The target is a DUF3791 domain-containing protein from Bacillota: MNKEAILIIGCMERYRFYKQLSGHEVAELFAHYKLYEYITYFYETISSMGTHCIIRDLDNYINIHTG

The starting antibody Fv, numbered sequentially along each chain, is: VH: QVQLVQSGAEVKKPGASVKVSCKASGYTLTHFTLHWVRQAPGQGLEWMGRIDPEDGTTKYAPRLQDRVTMTRDTSTSTVYMELSSLRSEDTAVYYCARDLIKISITYWGQGTTVTVSS VL: DVVMTQSPLSLPVTLGQPASISCKSSQSLLDSYGNTSLHWFQQRPGQSPRRLIYHVSNRDTGVPDRFSGSGSGTDFTLKISRVEAEDVGVYYCMQHLQLPLTFGQGTRLEIK

In silico complex, binder last:
């Protein structure tokens, strides 16, 4: 498993746990907002973040791209 | 597991107000937007508005914005919808519903029947 | 407002036969993420609505594979390959592209 996949899984699990989502719900959300691609593209920055920073960053990214 | 449990049925006279509650469990209330949707007897679904429970920000359907108020109490994990100046046309089942972060509605309350009659 | 128009409004079907429900939107439902924000809900008699399909064609958890969604642009279809007695109810399409959220008028499916 490559480093990007490990980071994505970690972000999903932290986000799922914090938001109290089901596995299906977090997968639906990450696919909808292209979060897999976002996390991969910004690997270096995101990999240095703690849990609360990751949650806030993902929420900010979602909010910027929603109408 | 996520549940949205609403208050019981109401019978009101025209001109009165009604306040329906929706208690959320199985998740943290402030993480998700809640919508209110109503359904008159034998009719379809009509969106009434939404509330973001984190800061109390609301958006209402233009047809109802003069009469509807949505509020929350984060300490009891509850949102409220109040509809004033009731008319017979407001007779409906009122649903609260949780949004999956602006994707779609994924959970619905059991509904609250409001009957407006003279 | 985005207008959602369903057809037919009443759909009597023989058990075991297919059913097809059309939904048309007054504008494209494509969002900036490349998703089409069209969802289908089922409301069984006396129950709250339940999501069946999201983003045109993705079945929600627990939805039987006899339900399928398709479409593009402004034209969408919900199909039931073989209608069962438990499928009786009203089916709604909904758009979540913009506020106000809007629903089709509903299609009442009945066994004849």
């Amino acid at each position: 498993m490559n480093k990007e996949a490990i980071l994505i899984i970690g972000c999903m699990e932290r986000y799922r746990f914090y938001k109290q989502l089901s596995g299906h719900e977090v997968a639906e959300l990450f696919a909808h907002y292209k979060l897999y691609e976002y996390i991969t593209y910004f690997y270096e920055t995101i990999s240095s973040m703690g849990t609360h920073c990751i949650i806030r960053d993902l929420d900010n990214y979602i909010n910027i791209h929603t109408g | 597991q996520v549940q949205l449990v609403q208050s019981g049925a109401e019978v009101k006279k025209p001109g009165a107000s009604v306040k329906v509650s929706c208690k959320a469990s199985g998740y943290t209330l402030t993480h998700f937007t809640l919508h209110w949707v109503r359904q008159a007897p034998g009719q379809g679904l009509e969106w009434m508005g939404r509330i973001d429970p984190e800061d109390g920000t609301t958006k209402y359907a233009p047809r109802l914005q003069d009469r509807v108020t949505m509020t929350r109490d984060t300490s009891t994990s509850t949102v409220y919808m109040e509809l004033s100046s009731l008319r017979s046309e407001d007779t409906a089942v009122y649903y609260c519903a949780r949004d999956l972060i602006k994707i779609s509605i994924t959970y619905w309350g059991q509904g609250t029947t409001v009957t407006v009659s003279s | 407002d985005v207008v959602m128009t369903q057809s037919p409004l009443s759909l009597p079907v023989t058990l075991g036969q297919p059913a097809s429900i059309s939904c048309k939107s007054s504008q494209s439902l494509l969002d900036s993420y490349g998703n089409t924000s069209l969802h289908w809900f089922q409301q069984r008699p006396g129950q709250s609505p339940r999501r069946l399909i999201y983003h045109v064609s993705n079945r929600d958890t627990g939805v039987p594979d006899r339900f399928s969604g398709s479409g593009s642009g402004t034209d969408f279809t919900l199909k039931i390959s073989r209608v069962e007695a438990e499928d009786v109810g009203v089916y709604y399409c909904m758009q979540h592209l913009q506020l106000p959220l809007t629903f089709g008028q509903g299609t009442r499916l009945e066994i004849k």

All structures and changes in binding described here are computed, not measured.

VL Tyr33Asn is expected to leave binding about unchanged. The tyrosine lies against target Tyr33 and His65 and hydrogen-bonds to the His65 backbone. Asparagine gives up the packing but keeps that bond, and its own backbone bonds to target Lys34, so polar contacts may compensate for the ring. The starting design remains the running best.

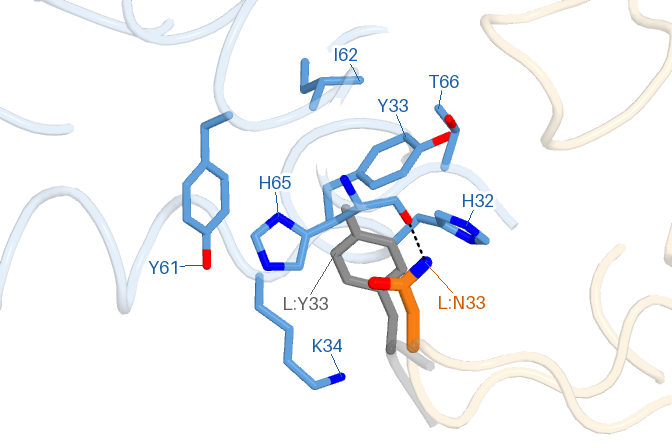
VL Tyr33Asn near target Tyr33, Lys34 and His65, with the old side chain in gray, the new in orange and target residues in blue. Dashes in these pictures mark polar contacts in a single prediction; the text counts only contacts that most of the models share.

Next is VH Thr33Arg, which enhances predicted binding. Threonine has no stable contact with the target, whereas the longer arginine rests on target His65 and hydrogen-bonds to the backbone of His65, Thr66 and Gly67. VH Glu54 also engages His65. Securing the target's C-terminal loop probably accounts for the gain, and the mutation is carried forward.

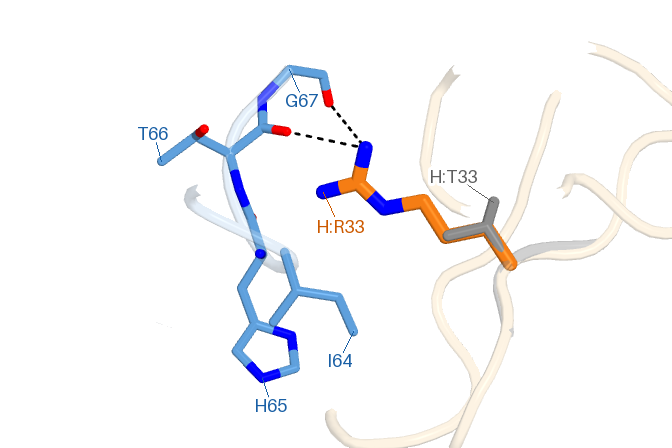
VH Thr33Arg beside target His65, Thr66 and Gly67.

VH Phe32Leu/Ile103Arg is predicted to leave the Fv binding far less tightly. In the running best, VH Phe32 contacts target Lys19 and Leu21, and VH Ile103 sits against target Glu28, Leu29, His32 and Tyr33. The variant cannot be placed reliably on the target. Either losing the ring or putting a charge against nonpolar Leu29 could be responsible, and neither mutation is kept.

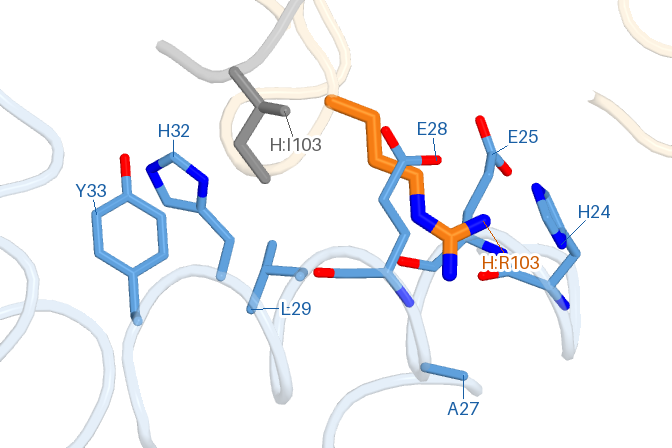
VH Ile103Arg, overlaid on the earlier design's pose, near target Glu28, Leu29, His32 and Tyr33.

VH Arg33Pro gives a worse predicted binder. Proline cannot donate hydrogen bonds and makes no lasting target contact, so arginine's bonds to the C-terminal loop disappear. Those from VH Arg50 to target Gly67 and from VH Glu54 to target His65 go too, supporting the value of holding this loop. Arginine stays.

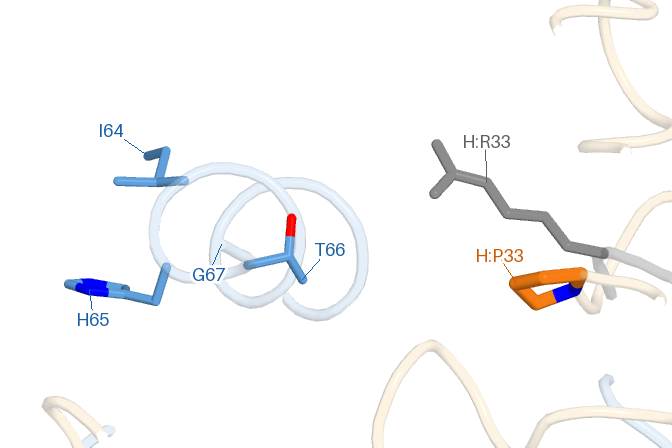
VH Arg33Pro with target Ile64 through Gly67.

The VH His31Val variant looks, as modelled, like a worse binder than the running best. Histidine spans target Tyr18 and Lys19, while the short, branched valine reaches only Lys19. The lost contact with the aromatic Tyr18 is a plausible cause, though packing also shifts elsewhere. Histidine is retained.

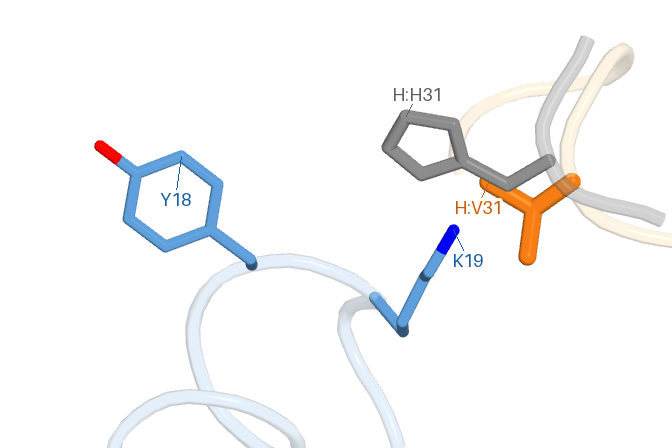
VH His31Val next to target Tyr18 and Lys19.

Under VL Tyr54Leu, computed affinity holds roughly steady. This framework tyrosine touches target His24 and Glu28, and leucine keeps only the Glu28 contact. Some VH contacts with target His65 also lapse. Neither the aromatic ring nor its contact with His24 appears essential, but the running best is unchanged.

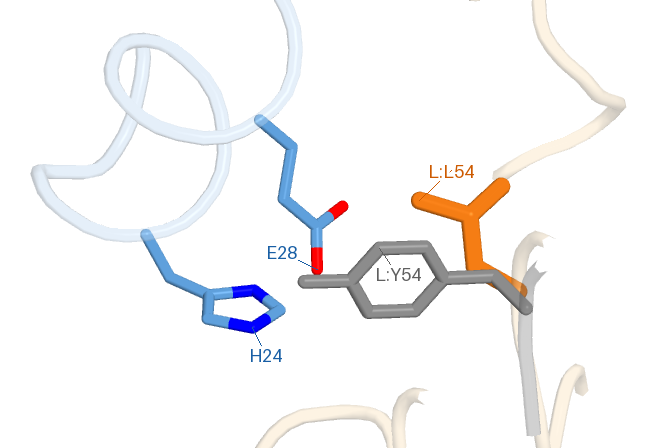
VL Tyr54Leu facing target His24 and Glu28.

VH Phe32Pro/VL Tyr33Glu is expected to weaken binding greatly. The mutations remove the VH ring that meets target Lys19 and Leu21 and the VL ring that meets target Tyr33. No dependable bound structure emerges, so the new contacts are unknown. Proline may distort CDR-H1, or glutamate may suit its surroundings poorly. The effects cannot be separated, and both mutations are dropped.

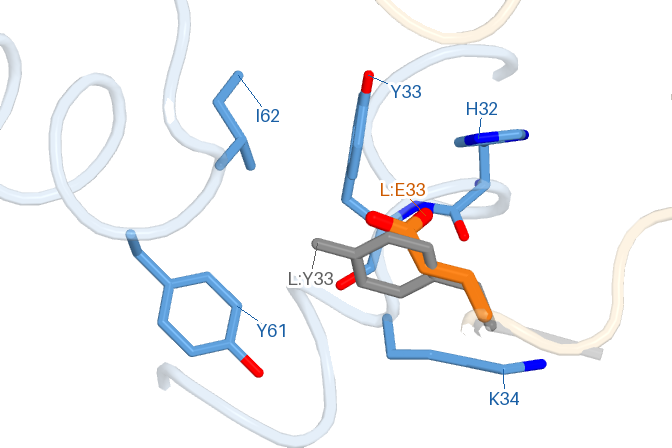
VL Tyr33Glu, superimposed on the earlier design's pose, near target His32, Tyr33 and Lys34.

When VL Tyr33Phe is examined, predicted binding is diminished. Phenylalanine preserves the contact with target Tyr33 and the backbone bond to Lys34, and adds packing against target His32, Lys34 and His65. However, VH Arg33 loses its hydrogen bonds to the backbone of target His65 and Thr66. Since asparagine is tolerated in the starting design, a polar group here may matter more than extra packing. Tyrosine stays.

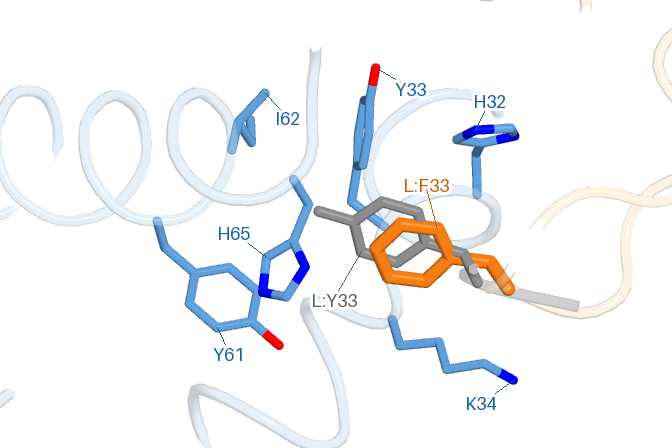
VL Tyr33Phe among target His32, Tyr33, Lys34 and His65.

According to the prediction, VH Leu100Arg leaves the Fv binding much less tightly. This CDR-H3 leucine lies along target Glu25 and Glu28. Arginine might seem a match for these acids, yet the variant has no well-defined position on the target. The acids already pair with VH Arg98 and VL Arg51, respectively, so another large cation may crowd the site. Leucine is kept.

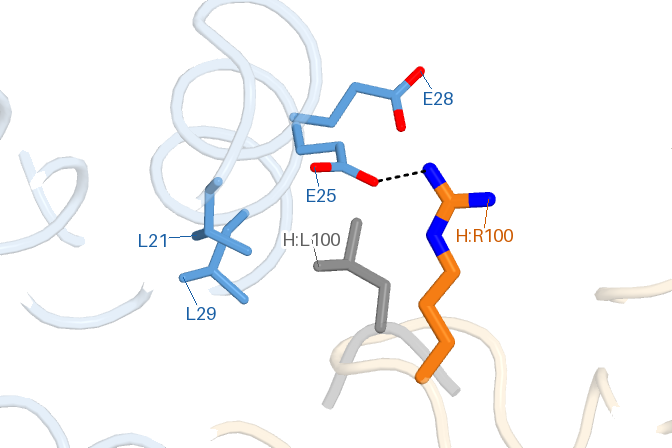
VH Leu100Arg near target Leu21, Glu25, Glu28 and Leu29.

VH Arg33Tyr/Ile101Ala gives a far better predicted binder. Tyrosine keeps arginine's hydrogen bonds to the backbone of target His65 and Gly67, loses that to Thr66, and lies against Gly67 as well as His65. Alanine gives up isoleucine's packing with target Tyr33 and Ile62, but still touches Leu29 and Ile64 and bonds to Tyr33 through its own backbone. VH Phe32 and Lys102 now reach target Ile64, and VH Asp52 meets target His65, although some other contacts fade. The smaller side chain may let the C-terminal loop settle against the new ring, but neither mutation can be credited alone. Both enter the running best.

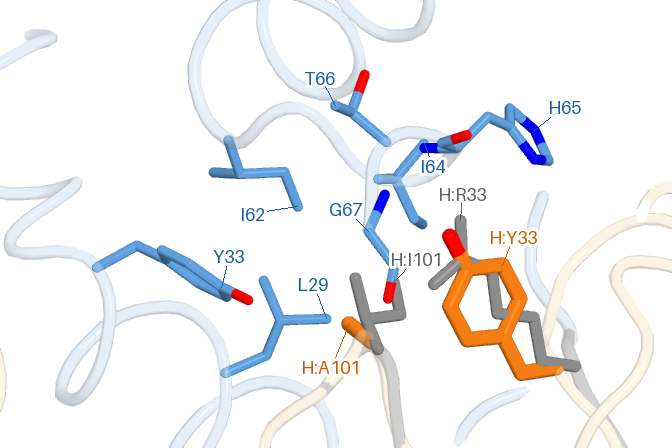
VH Arg33Tyr/Ile101Ala with target Leu29, Tyr33, Ile64, His65 and Gly67.

In the model, the VH Gly26Asn/VL Tyr54Lys variant looks like a much worse binder than the running best. VH residue 26 only grazes target Gln20 before and after. Lysine loses tyrosine's contact with target His24 but forms a salt bridge with Glu28, while VH Tyr33 releases target Gly67. These changes do not readily explain so large a loss or show which mutation causes it. Neither is adopted.

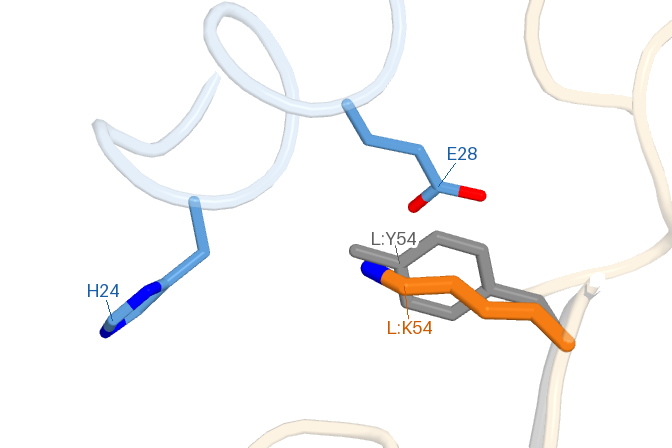
VL Tyr54Lys beside target His24 and Glu28.

Under VH Ile103Leu, predicted affinity falls sharply. Both isomers contact target Leu29 and His32, but leucine trades target Tyr33 for Glu28. Because size and hydrophobicity hardly change, the result suggests that this patch of helix is sensitive to shape and suits isoleucine's branching close to the backbone. Isoleucine remains.

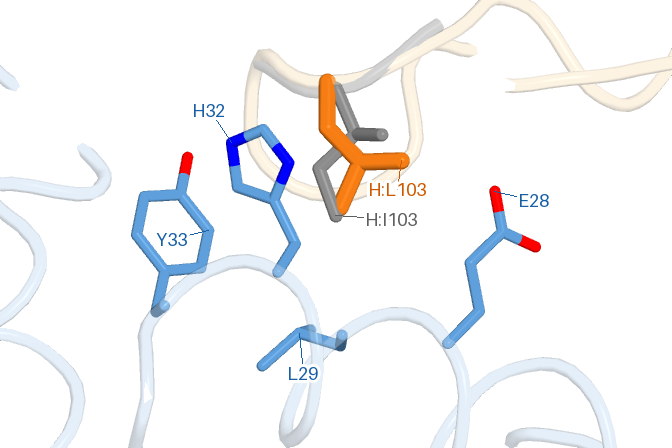
VH Ile103Leu against target Glu28, Leu29, His32 and Tyr33.

VL Tyr54His is expected to strengthen binding. Histidine gives up tyrosine's contact with target His24, stays against Glu28 and adds a hydrogen bond to it. Leucine has the same packing partner without that bond and brings no gain, so a compact donor suited to the carboxylate is the likely advantage. The mutation is carried forward.

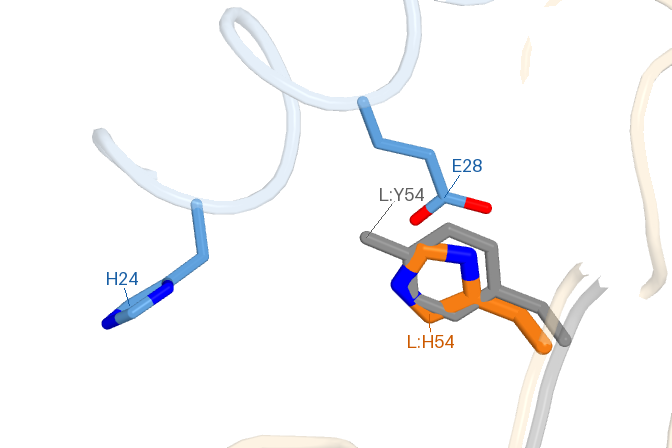
VL Tyr54His with target His24 and Glu28.

Next is VH His31Tyr, which diminishes computed binding. Tyrosine retains the packing with target Tyr18 and Lys19 and adds a hydrogen bond to the Tyr18 backbone. Elsewhere, VH Tyr33 loses target Gly67 and VH Leu100 loses target Leu21. The larger ring may shift the Fv enough to outweigh its local gain, and histidine is kept.

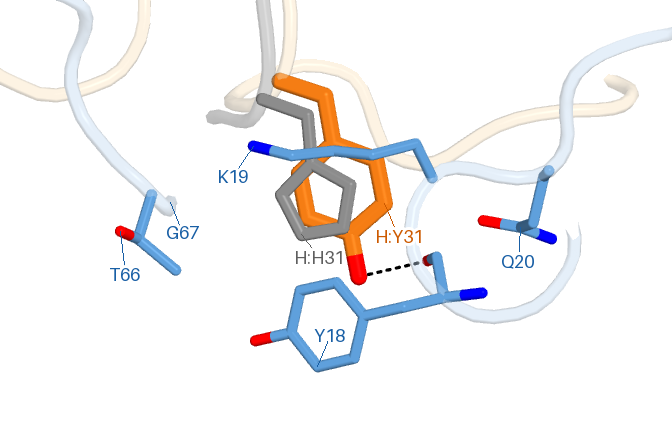
VH His31Tyr near target Tyr18, Lys19 and Gly67.

VL Tyr33Phe/His54Tyr is predicted to leave the Fv binding less tightly. Phenylalanine stays against target Tyr33 but no longer packs with Lys34. The restored VL Tyr54 regains target His24 and forfeits the hydrogen bond to Glu28. Both mutations plausibly contribute, since the first is unfavorable alone in an earlier design and the second reverses a gain. Neither is retained.

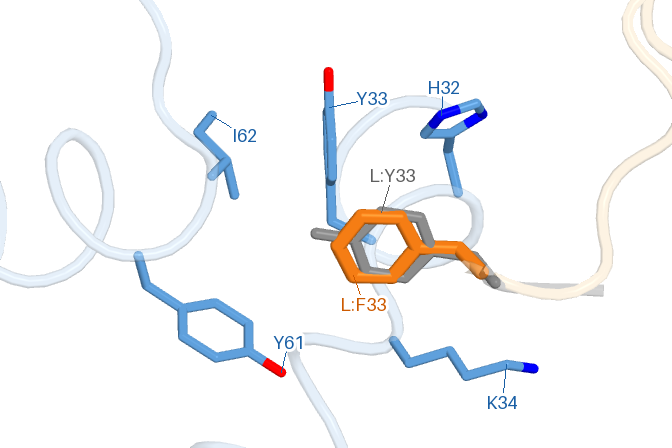
VL Tyr33Phe beside target His32, Tyr33 and Lys34.

The best design overall carries VH Thr33Tyr/Ile101Ala and VL Tyr54His. It has a confidently modelled interface and is predicted to bind far better than the start. Its sequence is: VH: QVQLVQSGAEVKKPGASVKVSCKASGYTLTHFYLHWVRQAPGQGLEWMGRIDPEDGTTKYAPRLQDRVTMTRDTSTSTVYMELSSLRSEDTAVYYCARDLAKISITYWGQGTTVTVSS VL: DVVMTQSPLSLPVTLGQPASISCKSSQSLLDSYGNTSLHWFQQRPGQSPRRLIHHVSNRDTGVPDRFSGSGSGTDFTLKISRVEAEDVGVYYCMQHLQLPLTFGQGTRLEIK

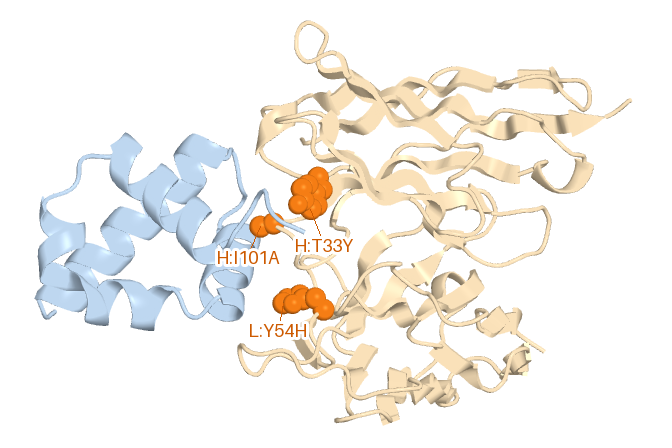
The final complex, with the target in pale blue, the Fv in pale orange and the side chains that differ from the start as orange spheres.

The predictions favor a binder that holds the target's helical surface and C-terminal loop together. On the helical surface, they favor nonpolar VH Leu100 and Ile103 against target Glu25, Glu28, Leu29, His32 and Tyr33. The acids take salt bridges from VH Arg98 and VL Arg51, and Glu28 also takes a hydrogen bond from the compact VL His54. At the loop, they favor a long hydrogen-bond donor at VH 33, best as tyrosine combined with a small alanine at VH 101. Histidine at VH 31 suits target Tyr18 and Lys19 better than valine or tyrosine, and VL 33 appears to prefer an uncharged polar side chain.

The predictions argue against proline at VH 33, arginine at VH 100, phenylalanine at VL 33 and even the conservative leucine at VH 103. VH Phe32 is best left in place, although its replacements are tested only alongside other mutations. An added local contact is no assurance of better predicted binding, particularly when the hold on the C-terminal loop loosens.